The site on this Lactobacillaceae 2-amino-4-hydroxy-6-hydroxymethyldihydropteridine diphosphokinase posed a problem of mixed chemistry. Its helices and loops set leucines and aromatic rings among polar groups and charges of both signs, so a binder had to cover nonpolar surface without stranding those groups away from water.

Target sequence: MNKAYLSIGSNIGDRLANLQKAVQLLADSSQIELLAVSSVYETEPVGGVKQDSFYNIAVKIRTDLTAPKLLDFLHWIEQSLHRKRLIHWGPRTIDLDIIDFNHQQIKTPTLIIPHSEMANRRFVLVPMLEISTLDEPYRQRLTALLKATSDHNWLKKIYGQEVFLWTSKK

Starting minibinder, 69 residues: MTLREAYERAKEEPKRPEPGQPFVSLRFTDEDGNPARLLMDSEGEVIVAARNADARERFRRELDRLEAE

In silico complex, binder last:
Amino acid sequence: MNKAYLSIGSNIGDRLANLQKAVQLLADSSQIELLAVSSVYETEPVGGVKQDSFYNIAVKIRTDLTAPKLLDFLHWIEQSLHRKRLIHWGPRTIDLDIIDFNHQQIKTPTLIIPHSEMANRRFVLVPMLEISTLDEPYRQRLTALLKATSDHNWLKKIYGQEVFLWTSKK
Amino acid sequence: MTLREAYERAKEEPKRPEPGQPFVSLRFTDEDGNPARLLMDSEGEVIVAARNADARERFRRELDRLEAE
Repeated sequence: MNKAYLSIGSNIGDRLANLQKAVQLLADSSQIELLAVSSVYETEPVGGVKQDSFYNIAVKIRTDLTAPKLLDFLHWIEQSLHRKRLIHWGPRTIDLDIIDFNHQQIKTPTLIIPHSEMANRRFVLVPMLEISTLDEPYRQRLTALLKATSDHNWLKKIYGQEVFLWTSKK
Repeated sequence: MTLREAYERAKEEPKRPEPGQPFVSLRFTDEDGNPARLLMDSEGEVIVAARNADARERFRRELDRLEAE
């Protein structure tokens, strides 16, 4: 069994509902055990032109999927929430990324976990720290990354973990 | 209930915005007895959650047909 941390973000449409649907899709898979879901953080948009801020969460799971197979499932979730959009090149409804897999970095030509652009971002680290309370060597590493980061983008908690509690009442 | 029944029931549900629960979630059972779930948001977007990839693909195709009616 593998343990993984995911980062999930949405900046289009009903951002909270998009996150809740993604978490439910994870919870309903027979190969995923949902271990923790963070609070929802509103975070500074990147790229600059203008726009809605992101809503971001971290999720901890246990799974028997390999990292490549997990990534395939996450892509399926992204496509499912994007299913009725007509623009192939447009912004996606939701982004799911694997940030940590078994507390190891994976760097191959086809798979990099975590992606270098995300490893030191506040919108990744802050939600992950919220849910990493039982992973002390890893939590110390996340704390060091947050302390060392040059990322100054704002974020704030806007919903607590309770917005995902109904997904576990099955 | 079936996917069609869940779909039609979800369309009839009053969609009251509540912080933290902005969508309809209805459980149903596939033909093999496995649990599945229909999710519909306040915009009417529908997704079917299922236990495995084969079931997810079957329900995706069935949902596409229902929405084209």

All structures and binding outcomes here were computed, and none was measured. Each candidate was made from, and compared with, the best design up to that point, called the parent sequence. Mutated residues always belong to the binder.

## Candidate 1: E45->G

The E45->G variant's predicted affinity for the target decreased. E45, on the binder's third strand, had rested against target K84, whereas the variant could not be placed reliably. Glycine removes the side chain and loosens strands, and either effect may have contributed.

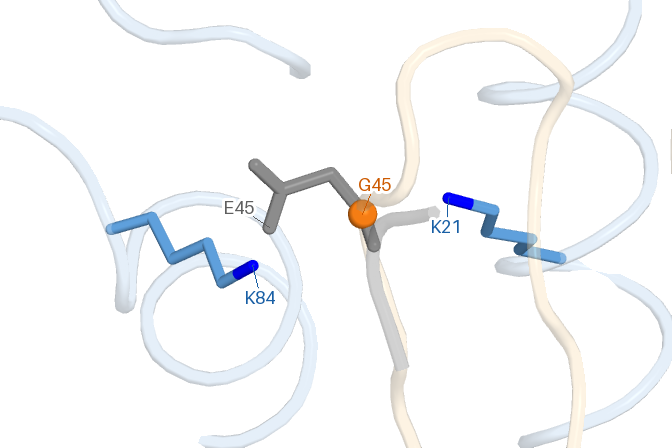
E45->G near target K21 and K84, with the old side chain gray, the new one orange and target residues blue. Each close-up shows one of several predicted models, with close polar atoms joined by dashes; the text goes by what most predictions agree on, which may be fewer bonds.

## Candidate 2: Q21->F, R60->Y, E67->Q

Where Q21->F, R60->Y and E67->Q were made, predicted affinity slipped, and no dependable pose emerged. Loop residue Q21 had grazed target Q20 and W166. On the second helix, R60 had grazed target R83, and E67 had formed salt bridges with target R83 and K84. Neutralizing E67 was a plausible cost, but was not tested alone.

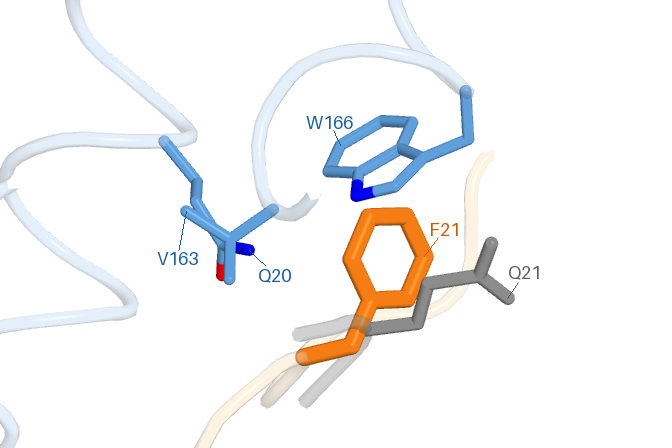
Q21->F overlaid on the parent's pose, near target Q20, V163 and W166.

## Candidate 3: E45->K

For E45->K, the affinity prediction was a decline from the parent sequence, with the binding mode unresolved. Lysine may have repelled target K84. Since glycine also fared worse, losing the acid offered a shared explanation.

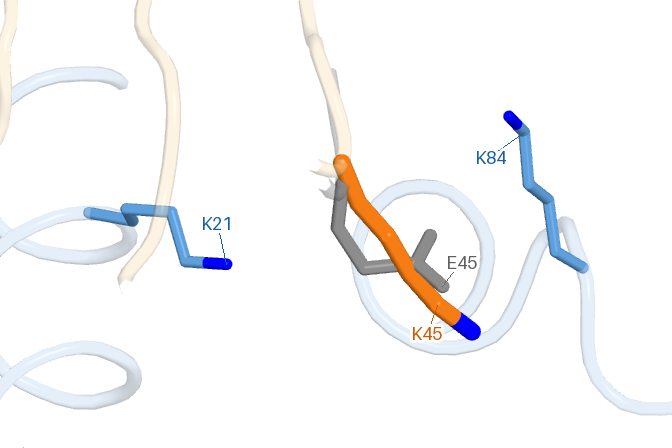
E45->K overlaid on the parent's pose, near target K21 and K84.

## Candidate 4: R37->W

The computed binding outcome for R37->W, against the parent sequence, was a loss. R37, on the second strand, had lain against target Q24 and D28 and formed a salt bridge with the latter. Tryptophan cannot supply that charge, perhaps explaining why the variant found no convincing placement.

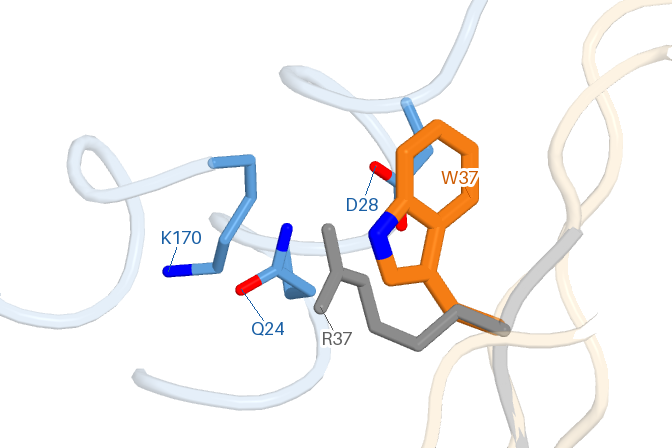
R37->W overlaid on the parent's pose, near target Q24 and D28.

## Candidate 5: E67->D

The binder with E67->D was predicted to be comparable to the parent sequence, which was retained. The shorter acid kept the salt bridge to target R83 but lost the one to K84, suggesting that the latter was dispensable.

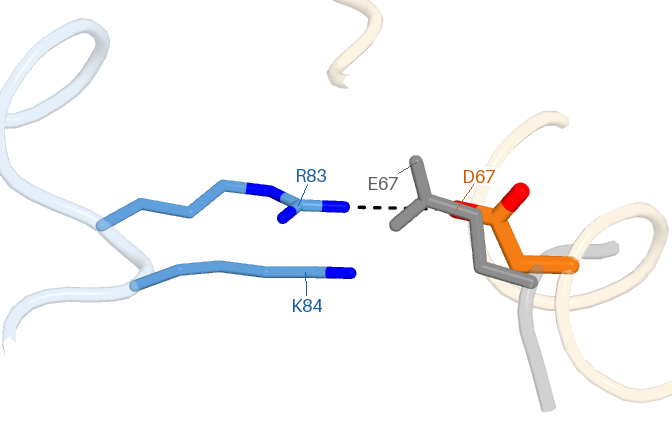
E67->D beside target R83 and K84.

## Candidate 6: R56->E

The R56->E variant's modelled affinity decreased, and its pose was uncertain. R56, on the second helix, had leaned on target F73 and W76. Arginine's flat, positive end suits aromatic faces, and a shorter, negative side chain probably suited them less.

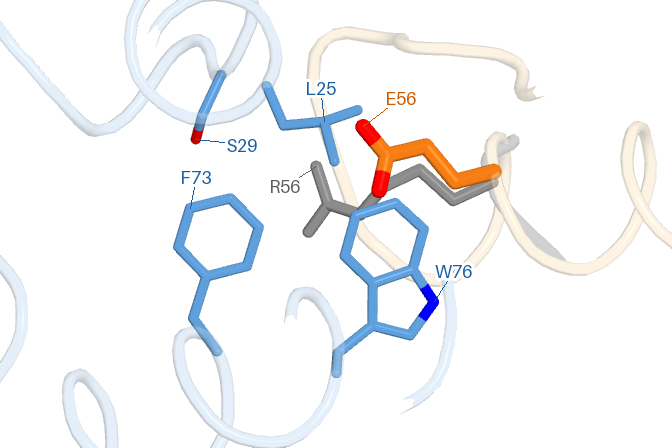
R56->E overlaid on the parent's pose, near target F73 and W76.

## Candidate 7: P22->G, N52->D, F59->L

With P22->G, N52->D and F59->L made together, predicted affinity climbed, and this became the parent sequence. Loop residue P22 had sat against target A17 and Q20, while glycine only brushed target D14. Binder positions 52, in a loop, and 59, on the second helix, had no persistent target contact before or after, and binder R51 stopped packing against target S30. These contacts did not explain the gain, and no single mutation could be credited.

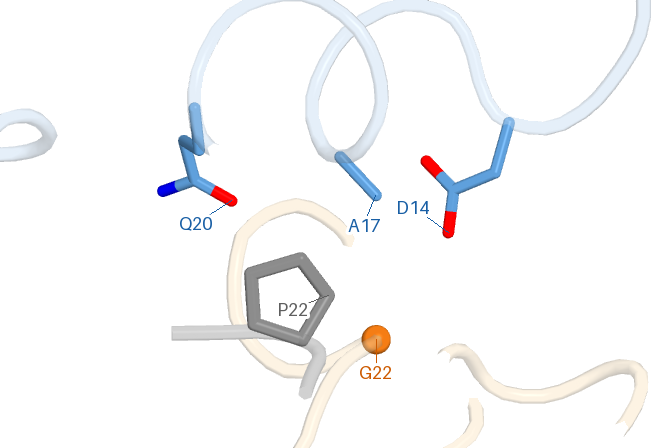
P22->G near target D14, A17 and Q20.

## Candidate 8: M40->I

For M40->I, the affinity prediction was an improvement over the parent sequence, and the mutation was carried forward. Neither residue at this second-strand position steadily touched the target. Elsewhere, binder G22 gained a backbone hydrogen bond to target Q20, binder L39 reached target L25, and binder R51 settled back against target S30. Isoleucine favors strands and may have helped position the binding face.

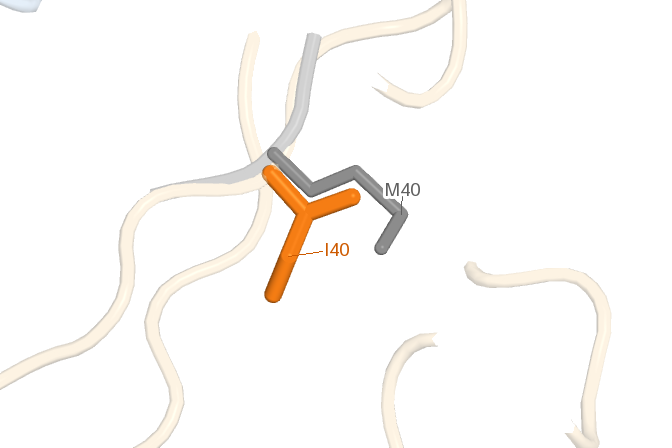
M40->I, with no target residue close enough to draw.

## Candidate 9: R37->Q

Against the parent sequence, the computed binding outcome for R37->Q was a large loss. Arginine had contacted target Q24 and paired with target D28, while the glutamine variant had no trustworthy pose. A neutral polar residue had now fallen short as an aromatic one had, pointing to the salt bridge.

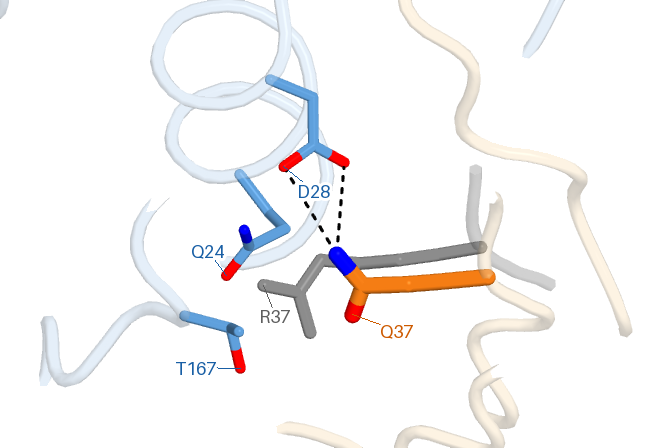
R37->Q near target Q24 and D28.

## Candidate 10: G22->S, L39->M, E45->N

The binder with G22->S, L39->M and E45->N was predicted to be far weaker than the parent sequence. Serine kept the backbone hydrogen bond to target Q20, added another hydrogen bond to it and touched target A17. On the second strand, methionine covered target K21, Q24 and L25 as leucine had. Asparagine left target K84 and only skimmed target R83, which lost its hydrogen bond with the backbone of binder V46. The earlier results at position 45 made it a suspect, though an unproven one.

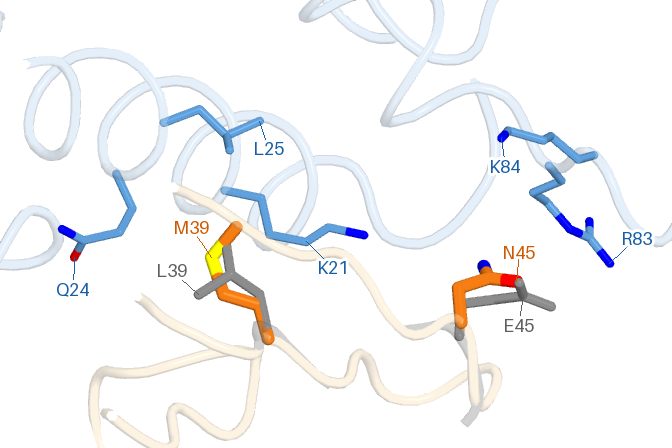
L39->M and E45->N among target K21, Q24, L25, R83 and K84.

## Candidate 11: S42->R

The S42->R variant's predicted affinity increased, making it the parent sequence. The loop serine had brushed target D14, whereas arginine made no lasting target contact. Binder R37 gained packing against target D28, so the benefit may have been indirect, but its cause was unclear.

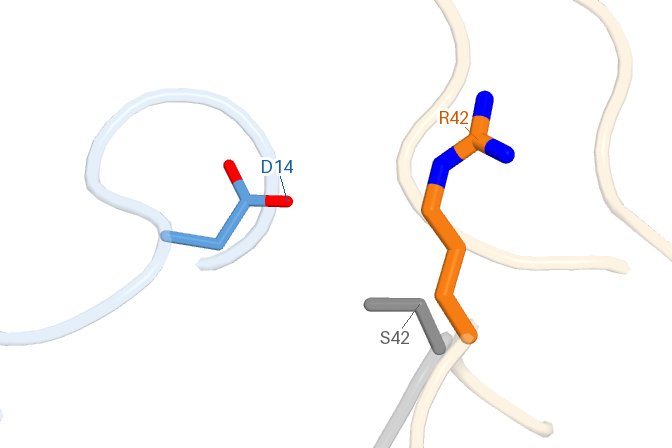
S42->R with target D14.

## Candidate 12: G20->D, G22->P, R56->Q

Where G20->D, G22->P and R56->Q were made, modelled affinity fell sharply, leaving no reliable pose. Both loop glycines had made backbone hydrogen bonds to target Q20, and binder R56 had covered target F73 and W76. A more constrained loop, the loss of arginine beside the rings, or both could have been responsible.

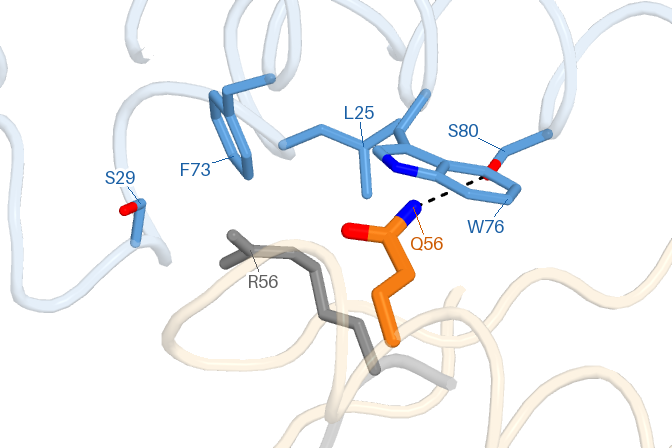
R56->Q near target F73 and W76.

## Candidate 13: R60->M

For R60->M, the affinity prediction was a steep decline from the parent sequence. By this stage, binder R60 hydrogen-bonded to the backbone of target W76 and lay against target W76 and S80. Methionine, which cannot donate that bond, contacted target R83 instead. Binder R37 and L39 also lost packing against target D28 and L25, respectively, suggesting that R60 helped seat the wider interface.

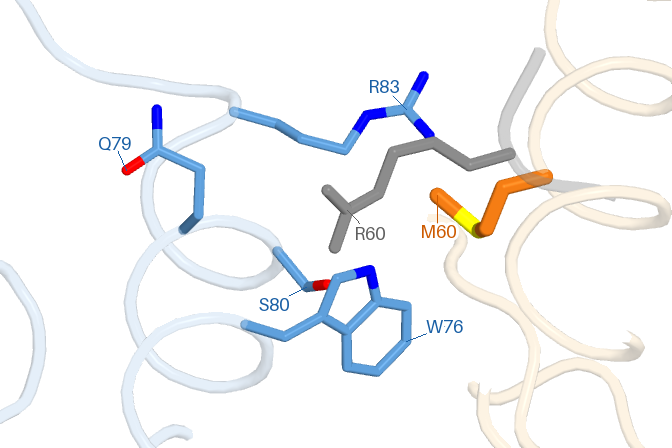
R60->M near target W76, S80 and R83.

## Candidate 14: R37->F

The computed binding outcome for R37->F was a large loss relative to the parent sequence. Phenylalanine still touched target D28 but formed no salt bridge, and binder R51 lost its packing against target S30. Together with the tryptophan and glutamine results, this implied that contact could not substitute for charge.

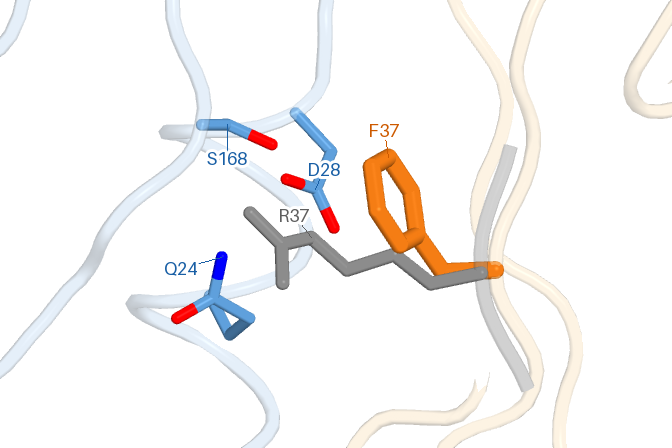
R37->F near target Q24 and D28.

## Candidate 15: E67->D

The binder with E67->D, now made on the updated parent sequence, was predicted to bind comparably, and the mutation was not kept. Glutamate had paired only with target R83, while aspartate paired with both R83 and K84. Gaining the K84 bridge seemed to matter as little as losing it had.

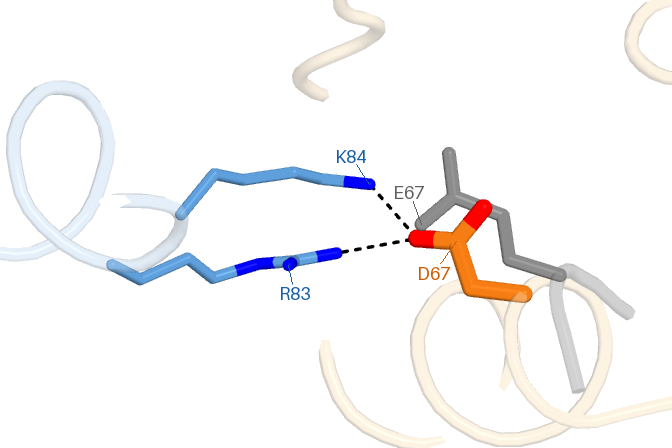
E67->D with target R83 and K84.

## Candidate 16: L39->D, E45->L, E57->D

With L39->D, E45->L and E57->D, the variant's expected affinity decreased greatly, and its placement was unresolved. L39 had covered target K21, Q24 and L25, binder E45 had skimmed target R83 and K84, and E57 on the second helix had hydrogen-bonded to target W76. Burying an acid in leucine's place was probably costly, although the effects could not be separated.

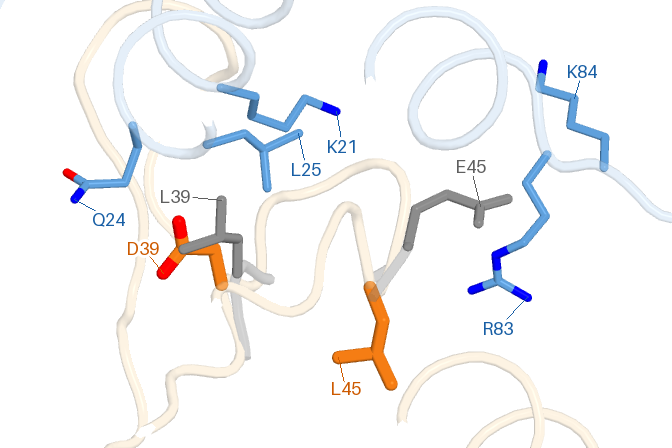
L39->D and E45->L overlaid on the parent's pose, near target K21, Q24, L25, R83 and K84.

## Candidate 17: R60->W

Where R60->W was made, predicted affinity dropped far below that of the parent sequence, and no credible pose remained. The rigid ring presumably could not reproduce arginine's reach to the backbone of target W76 or its fit against target S80, consistent with the methionine result.

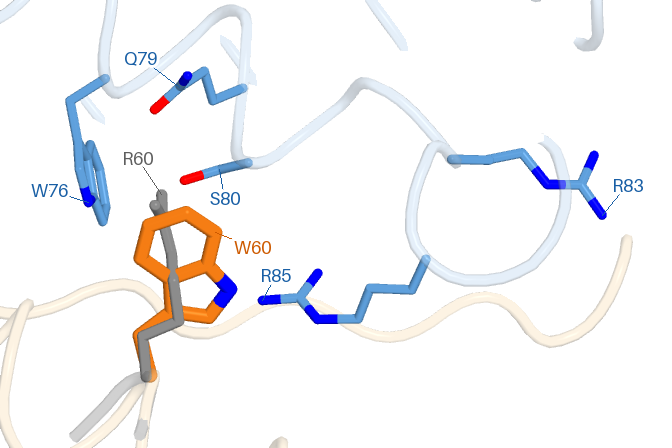
R60->W near target W76, S80 and R83.

## The resulting design

Candidate 11 was the best overall and was predicted to bind far better than the start. It carried P22->G, M40->I, S42->R, N52->D and F59->L.

Final sequence: MTLREAYERAKEEPKRPEPGQGFVSLRFTDEDGNPARLLIDREGEVIVAARDADARERLRRELDRLEAE

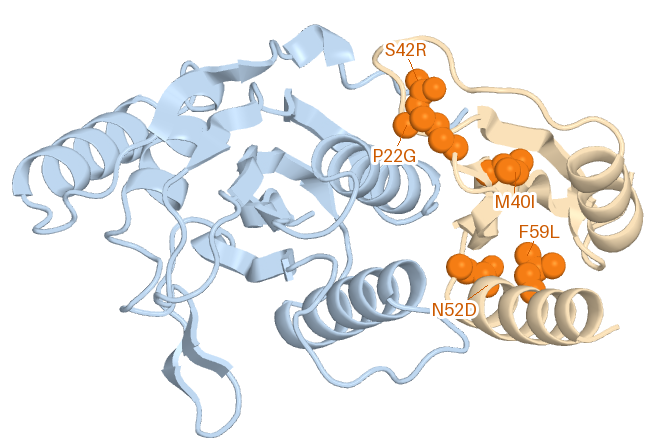
The final complex, with the target pale blue, the binder pale orange and side chains that differ from the start as orange spheres.

## What the predictions favored

The predictions favored arginine at binder positions 37, 56 and 60: the first paired with target D28, the second lay on target F73 and W76, and the third engaged target S80 and the W76 backbone. They also favored glutamate at binder position 45, near target R83 and K84, and accepted either acid at position 67, which joined binder D64 in pairing with target R83.

Other contacts were modelled but never tested singly. The binder's nonpolar F23, L39 and I47 covered the target helix around K21, Q24 and L25, and binder D41 paired with target K21. Backbone hydrogen bonds linked binder G20 and G22 to target Q20, binder V46 to target R83, and binder R51 to target S30.

The predicted gains came from candidates whose new side chains made no steady target contact. The results therefore favored exploring such supporting positions, while avoiding neutral or acidic replacements for the three arginines, removal of the acid at 45 and, less certainly, an acid at 39.